Scientist: The target is a TerB family tellurite resistance protein from Fulvivirga.

Target sequence: MKSISVNTKLYYLLTYADGELHEKEKEMGEKMLWHEAMSKEKFNDQISILEKESKEAIFADCMKELKSFTQNDQINCLAWMCLIANADGFMDKNEWDLIYRIYHKQLGLTLSDITARQKELHRFIMQYRDIPEASATPAKKPETEVKKSDYKPSKSDKPKLSFPM

Starting minibinder: MSYEEKRQDIINFIKSELYQGFVSFFMTPLENNPELSEEERDEYFDKILDKAKELREILDRIFQ

This is the structural model for those sequences.
Amino acid sequence: MKSISVNTKLYYLLTYADGELHEKEKEMGEKMLWHEAMSKEKFNDQISILEKESKEAIFADCMKELKSFTQNDQINCLAWMCLIANADGFMDKNEWDLIYRIYHKQLGLTLSDITARQKELHRFIMQYRDIPEASATPAKKPETEVKKSDYKPSKSDKPKLSFPM
Amino acid sequence: MSYEEKRQDIINFIKSELYQGFVSFFMTPLENNPELSEEERDEYFDKILDKAKELREILDRIFQ
Repeated sequence: MKSISVNTKLYYLLTYADGELHEKEKEMGEKMLWHEAMSKEKFNDQISILEKESKEAIFADCMKELKSFTQNDQINCLAWMCLIANADGFMDKNEWDLIYRIYHKQLGLTLSDITARQKELHRFIMQYRDIPEASATPAKKPETEVKKSDYKPSKSDKPKLSFPM
Repeated sequence: MSYEEKRQDIINFIKSELYQGFVSFFMTPLENNPELSEEERDEYFDKILDKAKELREILDRIFQ
């Protein structure tokens, strides 16, 4: 399982929790793959490997890897879980229980940080679907030198496509 | 997409935002209250979800 992405493990745990892959969850999963630059073929190969493991083993392995991530990367992973689970506009109890177990019990994150990132990701995805081909607009702004800061830049904030808001 | 389909998409988006907003609003004080045991947090989390589901059912009924 070490070569399998955390987002694929979380997707598997989330969709398997309600026993059925819903069409809207599948569509949102594909947008996740596009945004995270993972091929459908690699994803399907990874799912096939996960199907041979127990959910308990997948969860334990996934939590070990997630705990090594930065907080921003953890939030990004949970935000995708929320986007996928909410794809049809409602998250059922089993999906909430899994997400709560991960973000609160395992990681000690706050839901507000996760939902803020979820909305950010949702806006990026919606703009891509609706944006004409000429969506990239050069940003011309002098760089501001960052002085004396304890914060760390988040790598999950790098856009793969430029979409005007 | 037709006008009615676009209208339904907007309504469904607003319902989803209200549902998630309700849960998120209560999770901050729930997560941060040092007087609660983890068993109490789990219990109140479940109650918040039950009320959020009731809210969503009301929204589904009144925004047809």

Every structure and binding outcome here comes from computation rather than measurement.

What does Gly21Asp, in the binder's first helix, do?

Colleague: Its predicted effect is positive. Glycine makes no lasting contact, whereas aspartate forms a salt bridge with the target's Lys119. Binder Glu17 gives up its own bridge to that lysine and rests against it instead, while binder Phe13 and Tyr19 gain packing with target Met126 and Met91, respectively. The new charge pairing probably helps, and replacing a flexible glycine may also steady the helix. This variant becomes the working design.

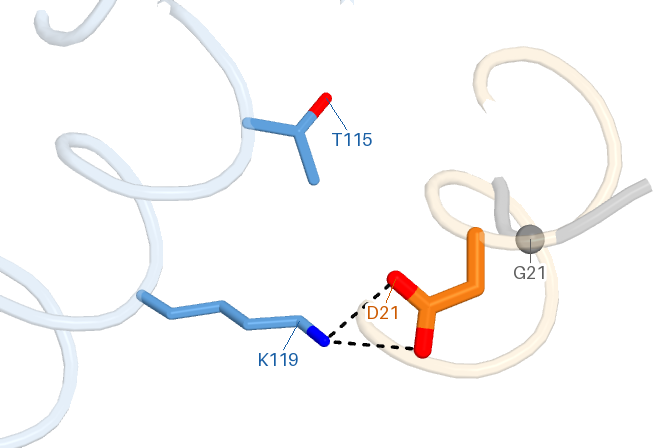
Gly21Asp beside target Thr115 and Lys119, with the old residue in gray, the new one in orange and the target's residues in blue. Here and below, any dashes link polar atoms that lie close in one sampled model; a bond that most other predictions lack is treated as absent in the text.

Scientist: How does Lys15His, earlier in that helix, compare with the working design?

Colleague: The predicted effect is strongly negative. Lysine only grazes the target's loop residue Gly89, and histidine just brushes Gly89 and Asn86, so the local contacts explain little. Elsewhere, binder Phe13 loses its packing against target Met126 and His122, and binder Tyr19 no longer leans on target Met91, which suggests an indirect cost. Lys15 stays.

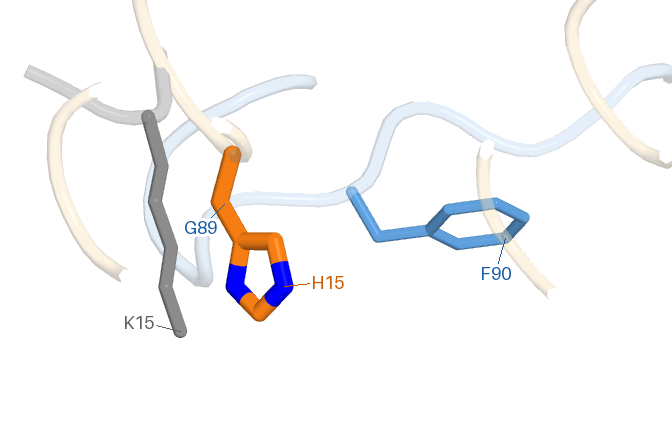
Lys15His with the target's Gly89 and Phe90.

Scientist: And Asp9Arg, toward the start of the first helix?

Colleague: That has a large negative effect in the prediction. Aspartate forms a salt bridge with target Arg129, and the replacement would put a positive charge near another one. Repulsion is plausible, but the variant cannot be placed reliably on the target, so its contacts are unknown.

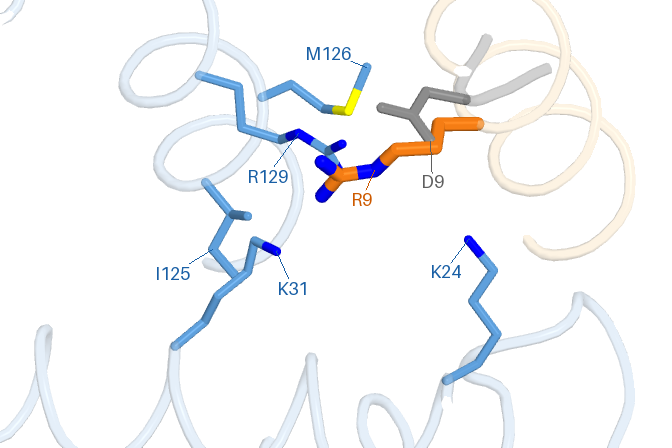
Asp9Arg overlaid on the working design's pose, near target Lys24, Met126 and Arg129.

Scientist: What happens with Glu38Ala in the second helix?

Colleague: The predicted effect is sharply negative. Glutamate hydrogen-bonds to the target's His104, while alanine finds no consistent partner. Alanine suits a helix well, so the likelier problem is the loss of a polar group long enough to reach the target.

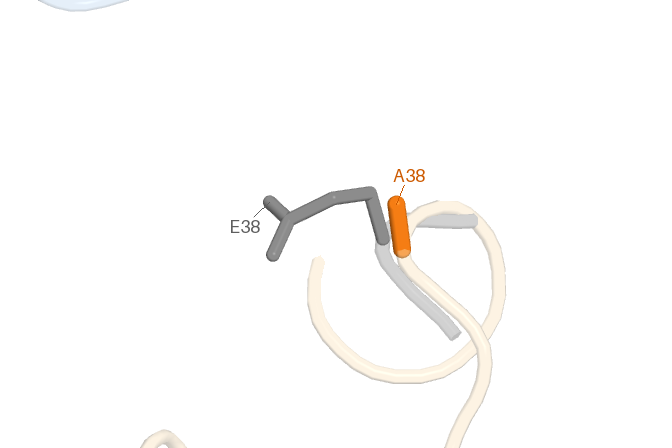
Glu38Ala with the earlier binder overlaid on the new pose and no target residue near enough to draw.

Scientist: Back at position 9, what about Asp9Trp?

Colleague: It is strongly negative in the prediction. Tryptophan cannot reproduce the salt bridge to target Arg129, and no trustworthy arrangement of the complex emerges. Since a neutral replacement fares badly as well as a positive one, the shared cause may be the missing carboxylate or the added bulk. The working design keeps Asp9.

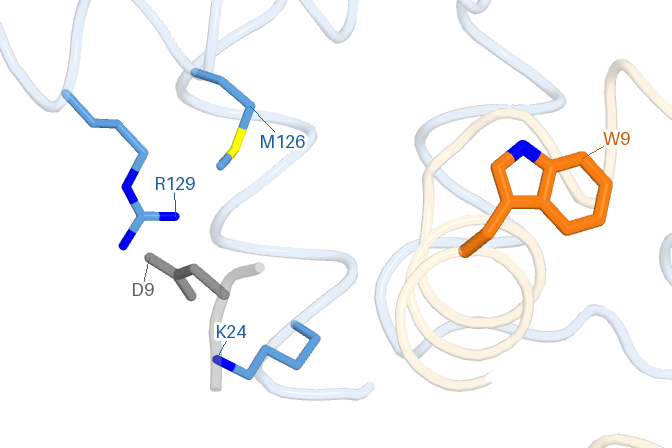
Asp9Trp superimposed on the working design's pose, with target Lys24, Met126 and Arg129.

Scientist: What does Asp21Ser do?

Colleague: A large negative effect is predicted. The salt bridge to target Lys119 disappears, and serine makes no stable contact in its place. Binder Glu17 also comes away from that lysine, binder Phe13 leaves target Met126, and binder Gln20 loses its hydrogen bond to target Thr115. This suggests that aspartate's charge matters, and that a small polar residue is not enough.

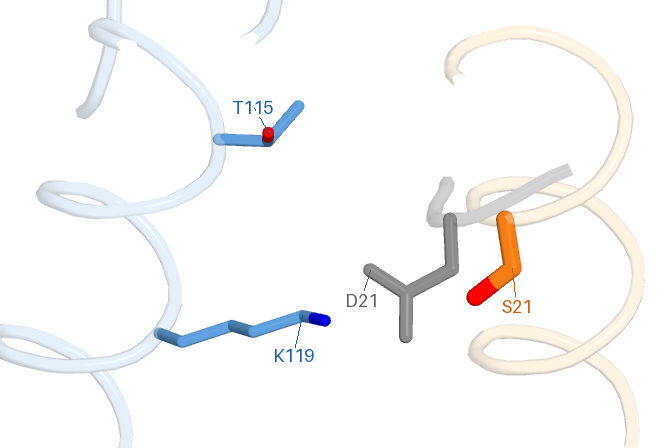
Asp21Ser next to target Thr115 and Lys119.

Scientist: How about Glu31Gly, late in the first helix?

Colleague: Its predicted effect is heavily negative. Glutamate lies against target Thr110 and hydrogen-bonds to Tyr103 and the backbone of Leu111. Glycine has no side chain to do any of that, and it may loosen the helix too. Those are inferences from the old contacts, because the variant's position on the target is uncertain.

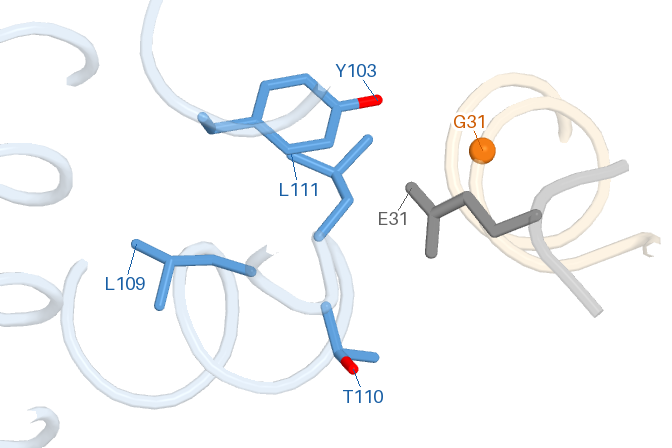
Glu31Gly among target Tyr103, Leu109, Thr110 and Leu111.

Scientist: What comes of Tyr19Phe, in the middle of that helix?

Colleague: The effect is predicted to be strongly negative. Tyrosine nestles against target Phe90, Met91 and Trp96, hydrogen-bonding to Trp96 and the Met91 backbone. Phenylalanine lacks only the hydroxyl, yet it loses those bonds and merely skims target Asn86, Gly89, Phe90 and Trp96. The polar tip seems to be what secures this side chain, despite its aromatic surroundings.

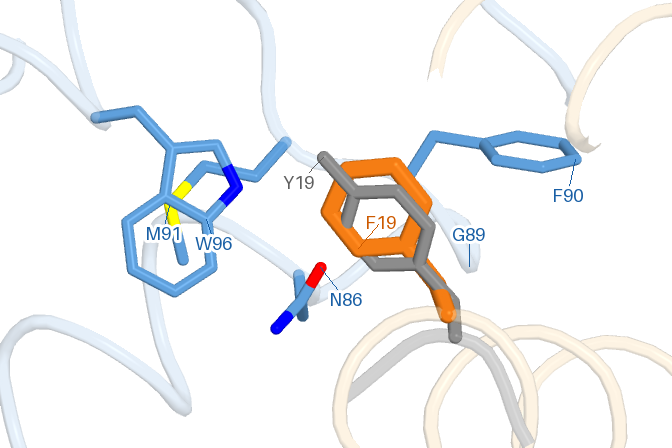
Tyr19Phe with target Asn86, Gly89, Phe90, Met91 and Trp96.

Scientist: And Ser24Leu, a little further along?

Colleague: Here the prediction is a large negative effect. Serine fits against target Leu111 and Thr115 and hydrogen-bonds to the threonine. Leucine touches Leu111 and Trp96 instead, and the binder shifts. Binder Asp46 and Leu49 gain packing with target Lys93, but binder Tyr19 loses its hydrogen bond to Trp96 and binder Gln20 loses its hold on Thr115. The larger side chain probably cannot fit without displacing its neighbours.

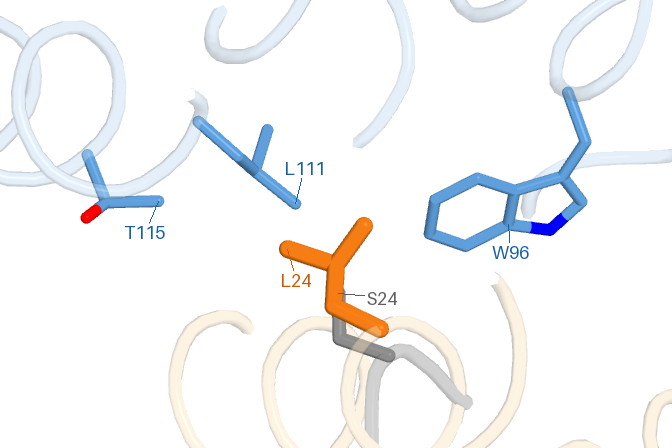
Ser24Leu near target Trp96, Leu111 and Thr115, with the earlier binder overlaid on the new pose.

Scientist: How does Glu38Tyr fare?

Colleague: Its predicted effect is very negative. The complex is too uncertain to tell whether anything replaces glutamate's hydrogen bond to target His104. Tyrosine can form hydrogen bonds, but it is bulky and uncharged. Taken with the alanine variant, this points to a preference for a flexible acid beside the target's His104 and Lys105, and Glu38 is retained.

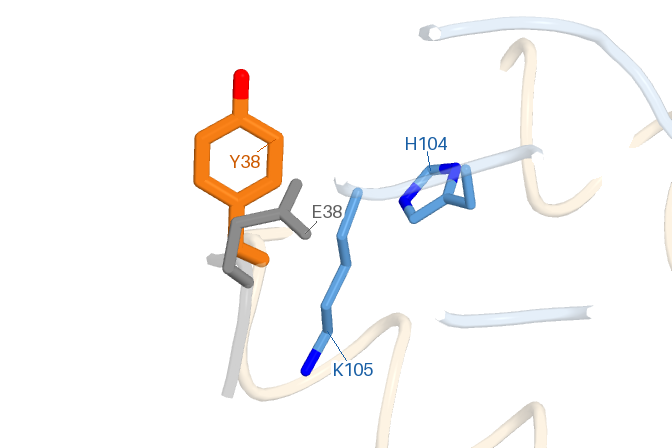
Glu38Tyr alongside target His104 and Lys105.

Scientist: What about Arg56Ile, well along the second helix?

Colleague: That is negative in the prediction. Arginine and isoleucine both rest against target Phe90, so the more hydrophobic side chain gains no new partner. Elsewhere, binder Ser24 loses its hydrogen bond to target Thr115. The contacts give no clear cause, and the arginine stays.

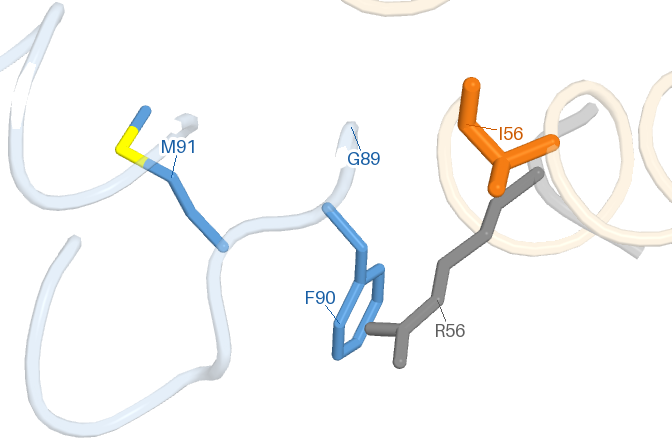
Arg56Ile by the target's Gly89, Phe90 and Met91.

Scientist: What is the result of Val23Ile in the first helix?

Colleague: The predicted effect is essentially neutral. Either side chain sits against target Trp96. Both are branched and hydrophobic, and the extra carbon appears to be tolerated without adding anything useful. The working design keeps valine.

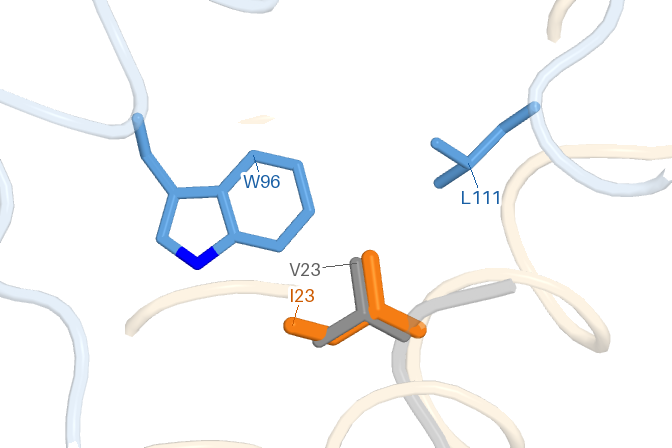
Val23Ile with target Trp96 and Leu111.

Scientist: And Lys15Thr?

Colleague: A negative effect is predicted. Lysine's glancing contact with target Gly89 goes, and threonine has no regular partner. Binder Glu31 gains packing against target Tyr103, while binder Gln20 loses its hydrogen bond to target Thr115. Lysine favors a helix more than threonine or histidine does, which might account for both variants, but the contacts do not settle it.

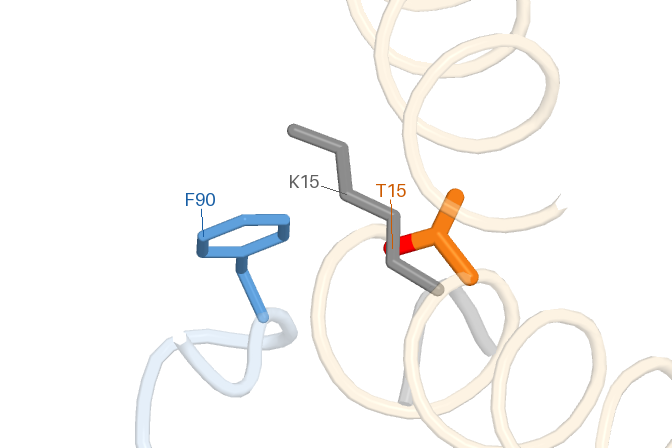
Lys15Thr shown with target Phe90.

Scientist: What does Phe45Met do in the second helix?

Colleague: It has a strongly negative predicted effect. Phenylalanine spans target Trp96 and Tyr100, whereas methionine reaches only Tyr100. Binder Tyr19 and Gln20 lose their contacts with Trp96 as well. New packing of binder Met27 on Trp96, and of binder Glu31 on target Tyr103, evidently does not compensate. A broad, rigid ring probably supports the cluster around the tryptophan better than a flexible chain can.

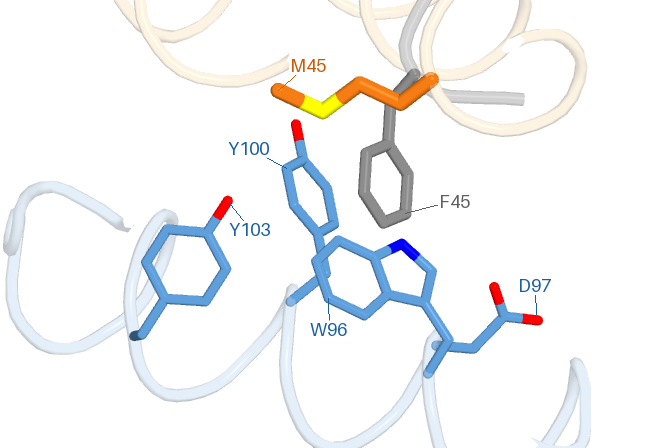
Phe45Met among target Trp96, Asp97, Tyr100 and Tyr103.

Scientist: How about Gln20Met in the first helix?

Colleague: The predicted effect is positive. Glutamine lies against target Trp96, Thr115 and Gln118, hydrogen-bonding to the threonine and glutamine. Methionine gives up those bonds but keeps the packing and extends it to target Cys82. Binder Ser24 gains contact with target Ser112 and loses its hydrogen bond to Thr115, while binder Tyr19 loses its bond to the target's Met91 backbone. A nonpolar fit beside the cysteine and tryptophan seems to outweigh these polar losses. Met20 joins Asp21 in the working design.

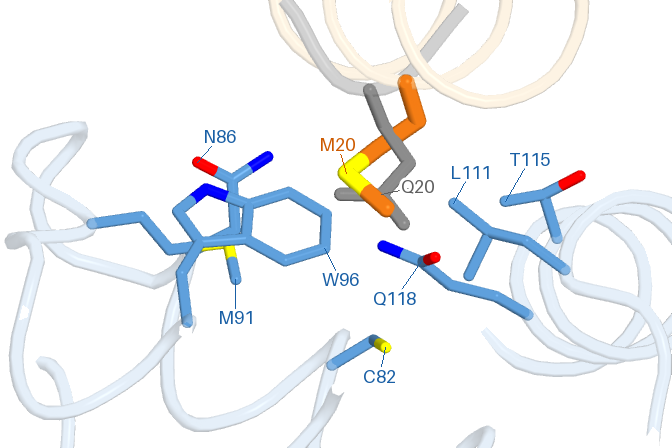
Gln20Met surrounded by target residues including Cys82, Trp96, Thr115 and Gln118.

Scientist: On that background, what does Asp21Pro do?

Colleague: The prediction shows a large negative effect. Proline loses the salt bridge to target Lys119 and makes no lasting contact. Binder Tyr19 and Met20 pick up packing with target Phe90 and Asn86, but binder Phe13 leaves target Arg123, binder Glu17 leaves Lys119, and binder Ser16 loses its hydrogen bond to Asn86. As with serine, the missing charge is a likely cause, and proline may also distort the helix because its backbone cannot donate a hydrogen bond.

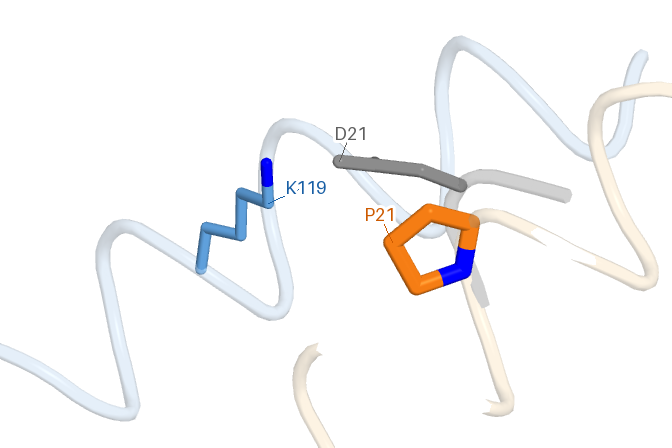
Asp21Pro beside target Lys119.

Scientist: What happens with Ser24Trp?

Colleague: Its predicted effect is sharply negative. In the working design, serine sits against target Leu111 and Ser112. Tryptophan reaches target Trp96, Ile99, Tyr103 and Leu111, but the binder moves. Binder Glu17 swaps a salt bridge with target Arg123 for a hydrogen bond to Gln118. Binder Tyr19 gains contacts with target Phe90 and Met91 but loses its bond to Trp96, and binder Met20 leaves target Thr115. As with leucine, bulk here appears to buy local contact at the expense of the overall fit.

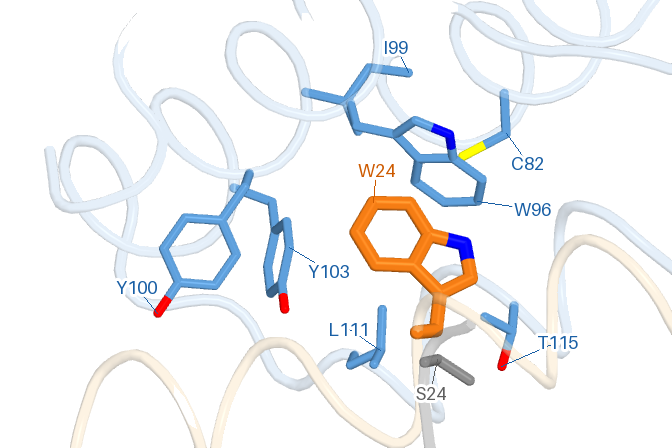
Ser24Trp with the earlier binder overlaid on the new pose, near target Trp96, Ile99, Tyr103 and Leu111.

Scientist: And Tyr19Glu?

Colleague: That replacement has a positive predicted effect. In the working design, tyrosine touches and hydrogen-bonds to target Trp96. Glutamate does the same, and also rests against target Phe90 and bonds to the Met91 backbone. A carboxylate is a good acceptor for backbone and indole NH groups, so this fits the phenylalanine result: hydrogen bonding seems to matter more here than a ring.

Elsewhere, binder Asp9 gains a salt bridge with target Lys24, and binder Asn12 settles against target Asp88 and Gly89. Binder Ser16 loses its hydrogen bond to target Asn86, and binder Met27 comes off target Tyr100 and Leu111. Glu19 is carried forward.

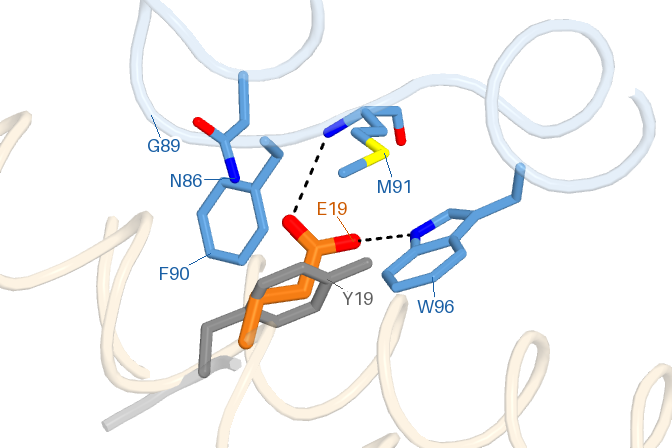
Tyr19Glu with target Asn86, Gly89, Phe90, Met91 and Trp96.

Scientist: Which design ranks best overall?

Colleague: The one carrying Tyr19Glu/Gln20Met/Gly21Asp. Relative to the start, the combined predicted effect is strongly positive, and the interface is modelled with confidence.

Its sequence is: MSYEEKRQDIINFIKSELEMDFVSFFMTPLENNPELSEEERDEYFDKILDKAKELREILDRIFQ

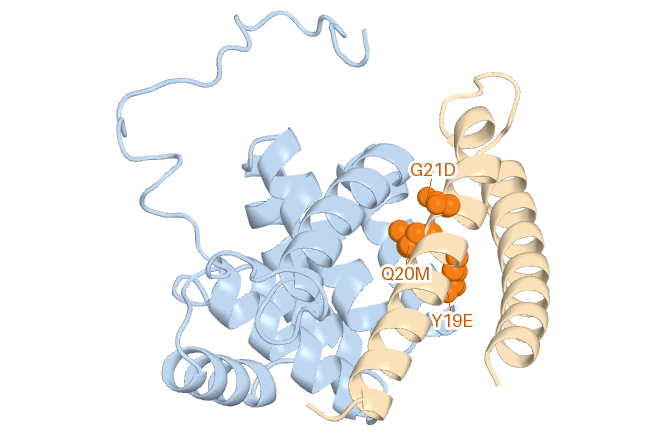
The whole complex with Tyr19Glu/Gln20Met/Gly21Asp, showing the target in pale blue, the binder in pale orange and the changed side chains as orange spheres.

Scientist: So what does this target want from a binder?

Colleague: The predictions favor nonpolar packing around the target's Trp96. On the binder, that means methionine at 20 reaching toward target Cys82, valine or isoleucine at 23, and phenylalanine at 45 bridging to target Tyr100.

Around that core, they favor well-placed acids on the binder: Glu19 for the target's Trp96 and Met91 backbone, Asp21 for its Lys119, Glu31 for its Tyr103 and Leu111 backbone, Glu38 for its His104 and Lys105, and Asp9 for its Lys24 or Arg129. The structural case is less certain at 9 and 31, where the replacements give no dependable complex.

They also favor keeping a small serine at binder position 24, along with Lys15 and Arg56, although contacts explain the latter preferences poorly. The changes to avoid, on these predictions, are bulk at 24, a side chain unable to hydrogen-bond at 19, loss of the ring at 45, and removal of the acids at 9, 21, 31 and 38.